The target was a DUF3630 family protein from Pseudomonas.

Target sequence: MELHISNVSDWALFNAIALRLVQELNGEWLTKADGLDQRYWDLSVGGGVITLHLEHYLGIMLLVENEPASA

Starting minibinder sequence: NSREEALSIFKLEAEYILENADKDDEIMQKKKKEIMKLFDRAVAIAESDEEESEEEEKEFEKLVDEGARIFIKFLLYRVEKRKSQ

In silico complex, binder last:
């Protein structure tokens, strides 16, 4: 599942989101991959993975891969 | 200027909630009201021509921190809502 956060590819906004996600979710960074025009940081949270993605021309997105238990 | 950067980030966080708060969702509407109140106060401090006291500097930092917390909780709530639709 993908959630678009901002059209602004602001490095400071990315860092603020990343820091607060770790704090709120008690997560750990698995991977911090930085490229020329994108960032792809994986956060481990309770057996699932959330990815914060910055792409220079598209902005910032949150990717959520963990499946909820049955509601 | 770290204050201007902090306010710019806060503005983006507030705008996200304004744009994505479903009108029929009471939780989203509450968070929208909360973040706008905090943001308006933060702007008032940042745009004041008066010398800022240590108290106003601490208030600004508290507003930014609380705003970021509301924003992240809103984002996570929206994720959970989409999963359960």

All structures and effects on binding described here were computational predictions, not measurements.

The first variant changed binder Tyr16 to Glu, Arg69 to Lys, Lys73 to Glu and Leu76 to Phe. Tyr16, in helix 1, had rested on target Ile5. In helix 3, Arg69 had grazed target Arg20 and Glu24, while Lys73 and Leu76 had met target Glu24 and Leu25, respectively. The variant ranked far below the starting design, which remained the current lead. No reliable pose emerged. Placing glutamates beside hydrophobic Ile5 and acidic Glu24 may have been costly, although no mutation was isolated.

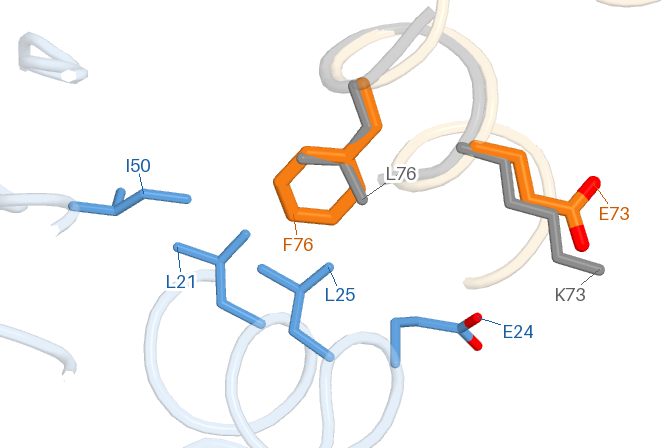
Leu76 to Phe and Lys73 to Glu, overlaid on the earlier pose, with old side chains in gray, new ones in orange and target Leu21, Glu24, Leu25 and Ile50 in blue. Each close-up shows one of several predicted models, with close polar atoms joined by dashes; the description keeps to bonds found in a majority of the models.

The second variant combined Glu13 to Gln, at a helix 1 position without stable contacts, with Arg69 to Gly, near target Arg20 and Glu24. It outperformed the starting design in silico and became the current lead. Gln13 brushed target Leu13 and Ala16, and Gly69 stayed marginally in touch with target Arg20. Removing a charge beside a nonpolar patch, or a positive charge near Arg20, could have helped.

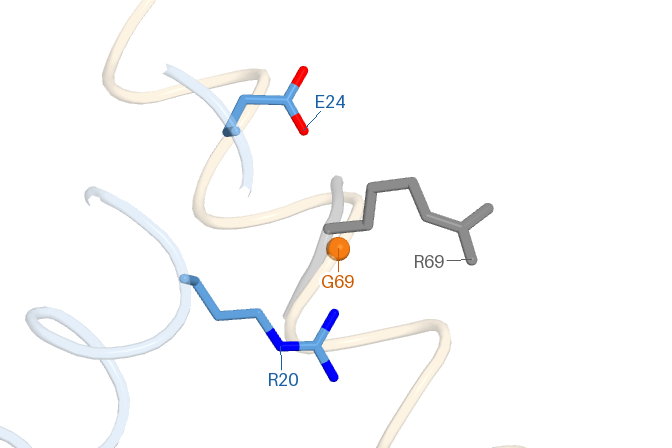
Arg69 to Gly, with target Arg20 and Glu24.

Next came Ser8 to Gln, Arg41 to Lys, Ala68 to Thr and Val79 to Ile. Ser8 and Arg41 had lacked persistent contacts, whereas in helix 3 Ala68 had skimmed target Arg20 and Val79 had lain against target Leu3 and Val64. This variant scored above the current lead and replaced it. Thr68 sat more firmly on Arg20, Ile79 kept the partners of valine, Gln8 just reached target Asp10, and Lys41 made no contact. The slightly larger side chains at 68 and 79 plausibly filled the interface better.

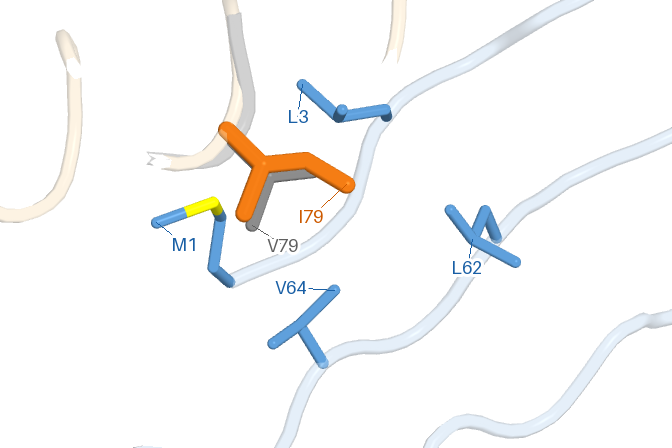
Val79 to Ile, with target Met1, Leu3, Leu62 and Val64.

Asn1 to Ser, at the binder's noncontacting N terminus, was paired with Tyr16 to Phe, opposite target Ile5. The result was a poorer predicted binder and was not retained. Phe16 met both His4 and Ile5 of the target, while binder Lys83 lost target Met1. The tyrosine hydroxyl may have suited the partly exposed target strand, but the contacts did not establish this.

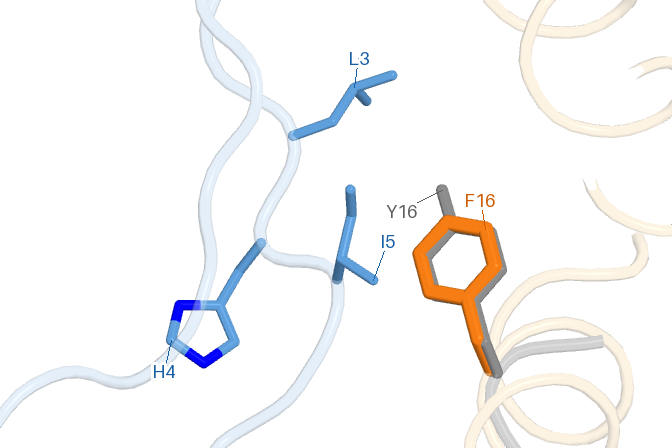
Tyr16 to Phe, with target Leu3, His4 and Ile5.

The fifth variant carried Lys30 to Glu and Ile72 to Val. Lys30 lay in helix 2, off the interface, and Ile72 had nestled among Ile17, Arg20, Leu21 and Glu24 of the target helix. It ranked about level with the current lead, which was kept. Val72 retained only Arg20 and Leu21, and binder Leu75 lost target Leu62. Binder Thr68 and Lys73, however, gained target Ala16 and Glu24, respectively, perhaps compensating for the shorter side chain.

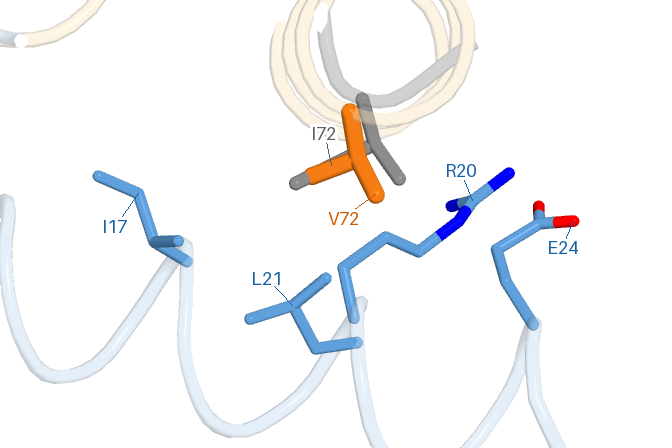
Ile72 to Val, with target Ile17, Arg20, Leu21 and Glu24.

Tyr16 to Phe, facing target Ile5, was then combined with Glu19 to Ala, at a helix 1 position with no regular target partner. The pair underperformed in silico and was dropped. Phe16 again reached target His4 and Ile5, and Ala19 touched neither. Because two lower-ranking variants shared Phe16, loss of the hydroxyl was the likelier cause.

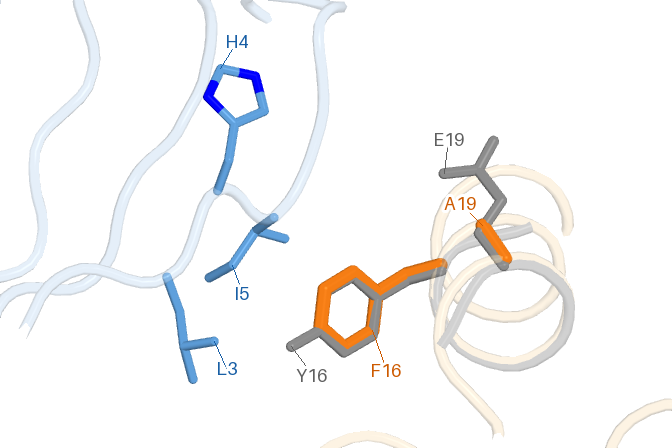
Tyr16 to Phe and Glu19 to Ala, with target Leu3, His4 and Ile5.

Another variant joined Tyr16 to Phe with Asp49 to Ser and Arg78 to Ile. Tyr16 had covered target Ile5, Asp49 lay in a noncontacting loop, and Arg78 in helix 3 had only grazed target Leu3. Its score was essentially unchanged, and the current lead stood. Phe16 added target His4, Ile78 settled against Leu3, and binder Lys83 lost target Met1. Hydrophobic packing by Ile78 may have offset a cost of Phe16.

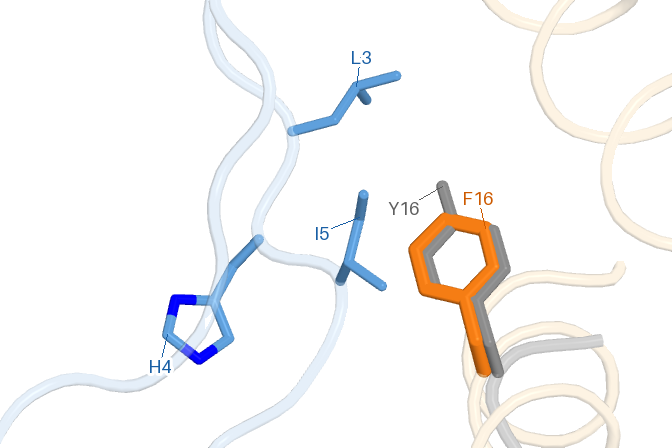
Tyr16 to Phe, with target Leu3, His4 and Ile5.

The eighth variant introduced Thr68 to Ala, opposite target Arg20, and Ile79 to Lys, opposite target Leu3 and Val64. It scored far below the current lead and was discarded. The complex could not be modelled with confidence. Since earlier designs had accommodated Ala68, suspicion fell on Lys79, which would bring a charge into a hydrophobic patch on the target's strands.

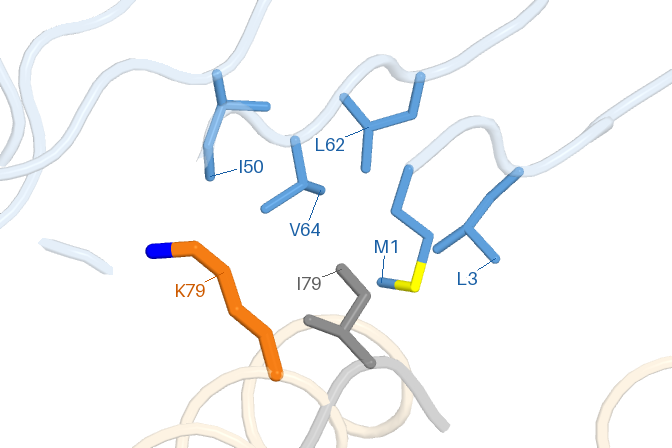
Ile79 to Lys, with target Met1, Leu3, Ile50, Leu62 and Val64.

Glu19 to Ala, outside the interface, was next tested with Ile72 to Val, where isoleucine had contacted target Ile17, Arg20, Leu21 and Glu24. Predicted binding was comparable, leaving the current lead in place. Val72 lost only Ile17. Binder Thr68 and Lys73 again picked up target Ala16 and Glu24, while contacts with target Leu62 and Met1 were lost by binder Leu75 and Lys83. The site appeared to accept either β-branched hydrophobic residue.

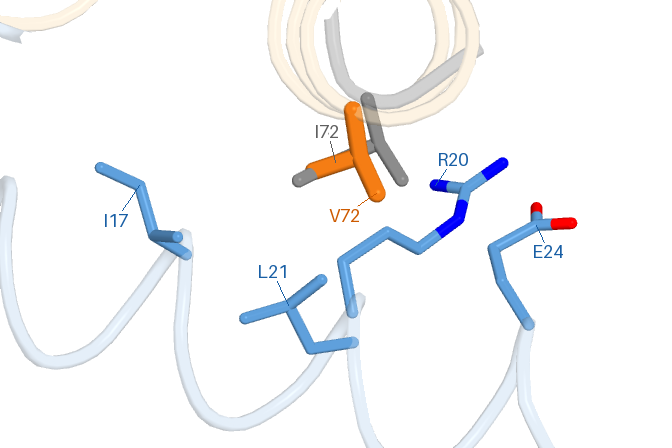
Ile72 to Val, with target Ile17, Arg20, Leu21 and Glu24.

The tenth variant comprised Leu12 to Ile, Ile72 to Leu, Leu76 to Asn and Ile79 to Met. Leu12, in helix 1, had touched target Val8 and Leu13. Ile72 had spanned the target helix from Ile17 to Glu24, Leu76 had met target Glu24 and Leu25, and Ile79 had met target Leu3 and Val64. This was a much poorer predicted binder and was set aside. Its placement on the target was uncertain. Polar Asn76 may have matched Leu25 badly, or the other mutations may together have disturbed a close fit.

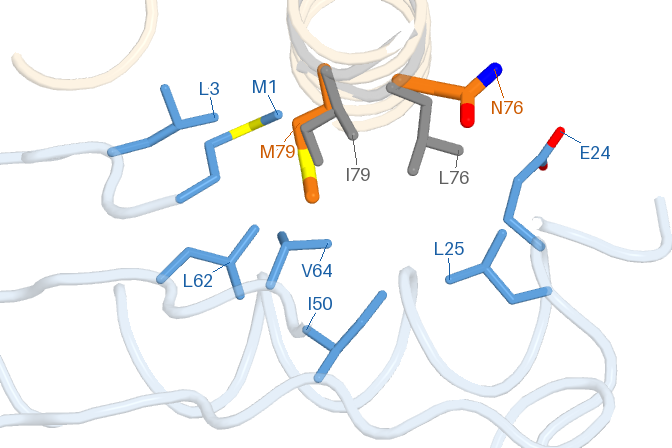
Ile79 to Met and Leu76 to Asn, overlaid on the earlier pose, with target Met1, Leu3, Glu24, Leu25, Ile50, Leu62 and Val64.

Binder helix 3 then received Gly69 to Ala, Lys73 to Leu, Leu75 to Gln and Arg82 to Glu. Gly69 and Lys73 had lightly touched target Arg20 and Glu24, respectively, Leu75 had rested on target Leu62, and Arg82 had lain along target Met1 and Leu3. The variant ranked far lower and was not adopted. It yielded no dependable binding mode. Gln75 would put a polar group against a hydrophobic surface, and Glu82 would shorten the side chain and reverse its charge near target Glu2; either could have contributed.

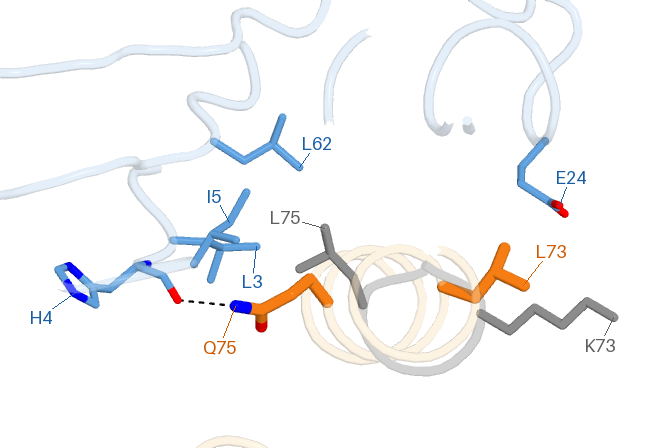
Leu75 to Gln and Lys73 to Leu, with target Leu3, His4, Ile5, Glu24 and Leu62.

Phe71 to Tyr and Leu76 to Tyr were made together. Phe71 had bridged target Ile5 and Ile17, and Leu76 had contacted target Glu24 and Leu25. The variant heavily underperformed the current lead in silico and was dropped. No convincing pose was found. The Tyr71 hydroxyl may have lacked a hydrogen-bond partner between the isoleucines, or Tyr76 may have been too bulky, as Phe76 possibly was earlier.

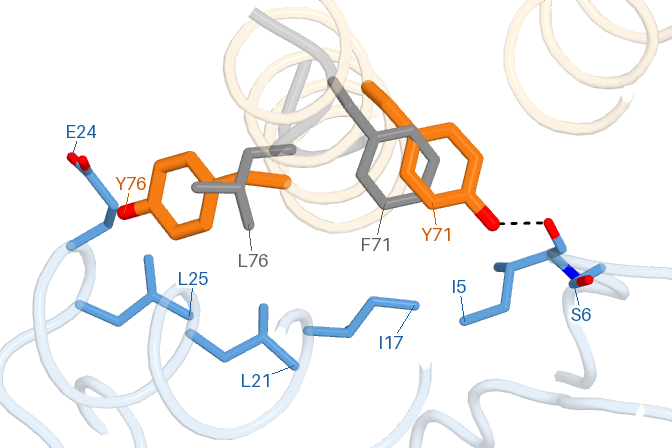
Phe71 to Tyr and Leu76 to Tyr, with target Ile5, Ser6, Ile17, Leu21, Glu24 and Leu25.

The thirteenth variant contained Ile35 to Trp, Ile72 to Val and Ser84 to Ala. Only Ile72 had engaged the target, at Ile17, Arg20, Leu21 and Glu24. The combination ranked higher and became the current lead. Val72 kept all of these but Glu24. Binder Tyr16, Thr68 and Lys73 gained target His4, Ala16 and Glu24, respectively, and binder Leu75 lost target Leu62. Val72 had twice appeared in neutral variants, so Trp35 in helix 2 or Ala84 near the C terminus may have helped indirectly, although neither contacted the target.

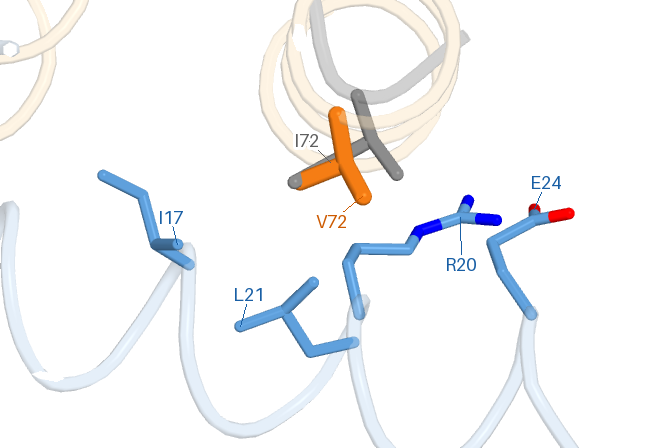
Ile72 to Val, with target Ile17, Arg20, Leu21 and Glu24.

Leu12 to Trp and Thr68 to Trp followed. Leu12 had contacted target Val8, Asp10 and Leu13, and Thr68 had contacted target Ala16 and Arg20. The variant scored well below the current lead, a large drop, and was not retained. Trp12 lay against target Ile5, Ser6, Leu13 and Ile17, and Trp68 added Ile17. Meanwhile, binder Ile9, Tyr16 and Phe71 lost target Ala12, His4 and Ile5, respectively. The large rings seemed to make their contacts by displacing established ones.

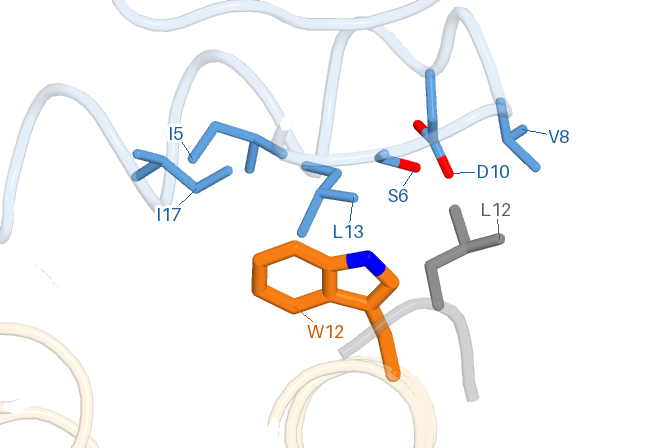
Leu12 to Trp, with target Ile5, Ser6, Val8, Asp10, Leu13 and Ile17.

Ser2 to Val and Glu4 to Arg altered the start of binder helix 1, where neither original residue had a stable target contact. This variant was a better predicted binder and took over as the current lead. The new side chains also stayed clear of the target, although binder Thr68 gained target Ile17 and Val72 gained target Glu24. The contacts offered no direct explanation.

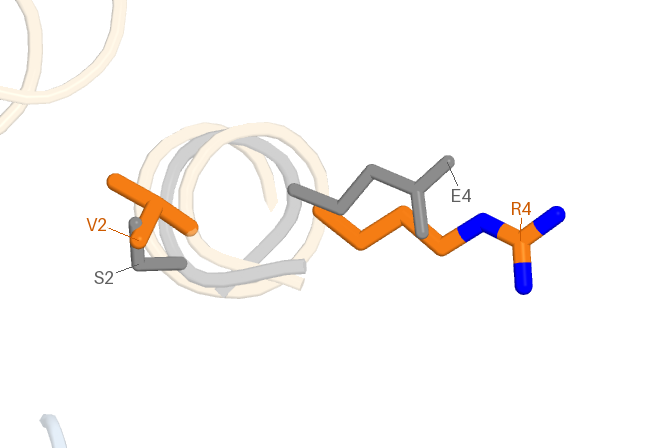
Ser2 to Val and Glu4 to Arg, with no target residue near enough to be drawn.

The next variant combined Ile9 to Phe, Thr68 to Ala, Gly69 to Arg and Ile79 to Val. Ile9 had sat on target Ala12 and Leu13, and Thr68 on target Ala16, Ile17 and Arg20. Gly69 had skimmed target Arg20, and Ile79 had met target Met1, Leu3 and Val64. It ranked far beneath the current lead and was discarded. No trustworthy complex was obtained. The helix 3 mutations restored starting residues and may have undone earlier gains, while Phe9 may have crowded the target helix.

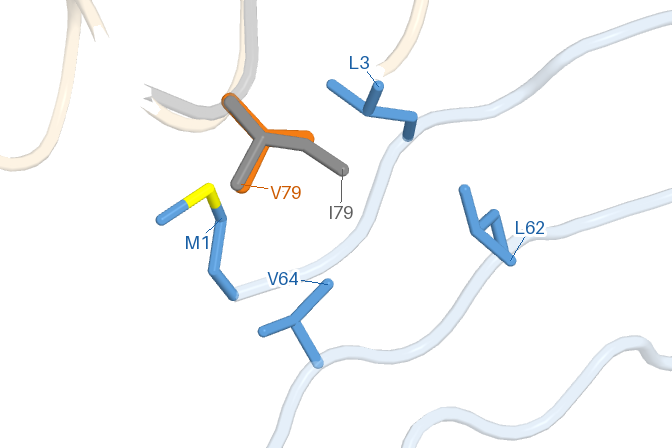
Ile79 to Val, overlaid on the earlier pose, with target Met1, Leu3, Leu62 and Val64.

Ile9 to Trp was tested with Tyr16 to Ile, Thr68 to Met and Leu76 to Ile. On the target, Ile9 had touched Ala12 and Leu13; Tyr16, His4 and Ile5; Thr68, Ala16, Ile17 and Arg20; and Leu76, Leu25. The variant underperformed by a wide margin in silico and was not kept. Its pose was unresolved. Excess bulk at position 9 and loss of the ring at 16 were plausible causes, but could not be separated from the other mutations.

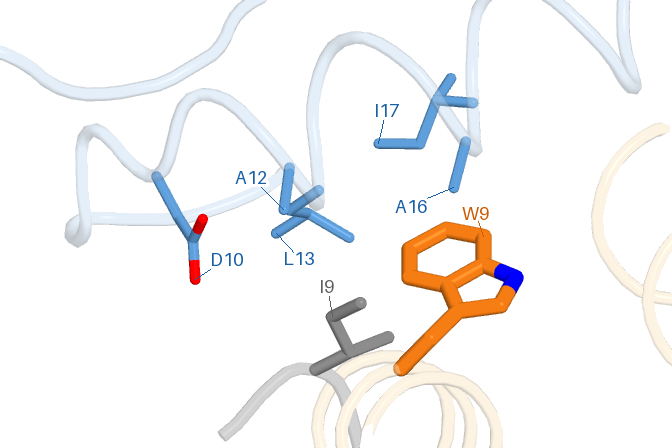
Ile9 to Trp, with target Asp10, Ala12, Leu13, Ala16 and Ile17.

The best design was the fifteenth variant, which ranked far above the starting design and had a confidently predicted interface. It carried Ser2 to Val, Glu4 to Arg, Ser8 to Gln, Glu13 to Gln, Ile35 to Trp, Arg41 to Lys, Ala68 to Thr, Arg69 to Gly, Ile72 to Val, Val79 to Ile and Ser84 to Ala.

Best design sequence: NVRREALQIFKLQAEYILENADKDDEIMQKKKKEWMKLFDKAVAIAESDEEESEEEEKEFEKLVDEGTGIFVKFLLYRIEKRKAQ

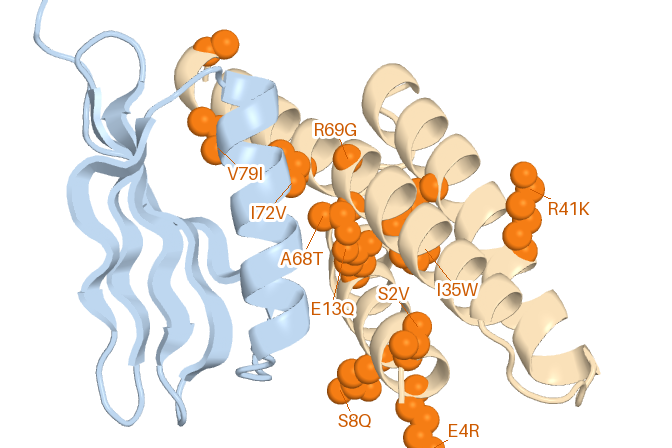
The whole final complex, with the target in pale blue, the binder in pale orange and side chains that differ from the start as orange spheres.

Overall, the predictions favored closely fitting, largely hydrophobic faces on binder helices 1 and 3. In helix 1, this meant medium-sized aliphatic Ile9 and Leu12 around target Leu13, neutral Gln13 beside them, and tyrosine at 16 against target His4 and Ile5. In helix 3, it meant compact Thr68 and Gly69 near target Arg20, Phe71 between target Ile5 and Ile17, and valine or isoleucine at 72 against the target helix. Aliphatic Leu75, Leu76 and Ile79 covered target Leu3, Ile5, Leu25 and Val64.

Charged residues lined the edges: binder Asp65, which was never varied, formed a salt bridge with target Arg20, Lys73 met target Glu24, and Arg82 hydrogen-bonded to the backbone of target Glu2. The predictions argued against larger aromatic side chains at binder positions 9, 12, 68 and 76, added polar or charged groups at 71, 75, 76 and 79, and glutamate at 16, 73 or 82. These preferences came from combined mutations, so each individual assignment remained an inference.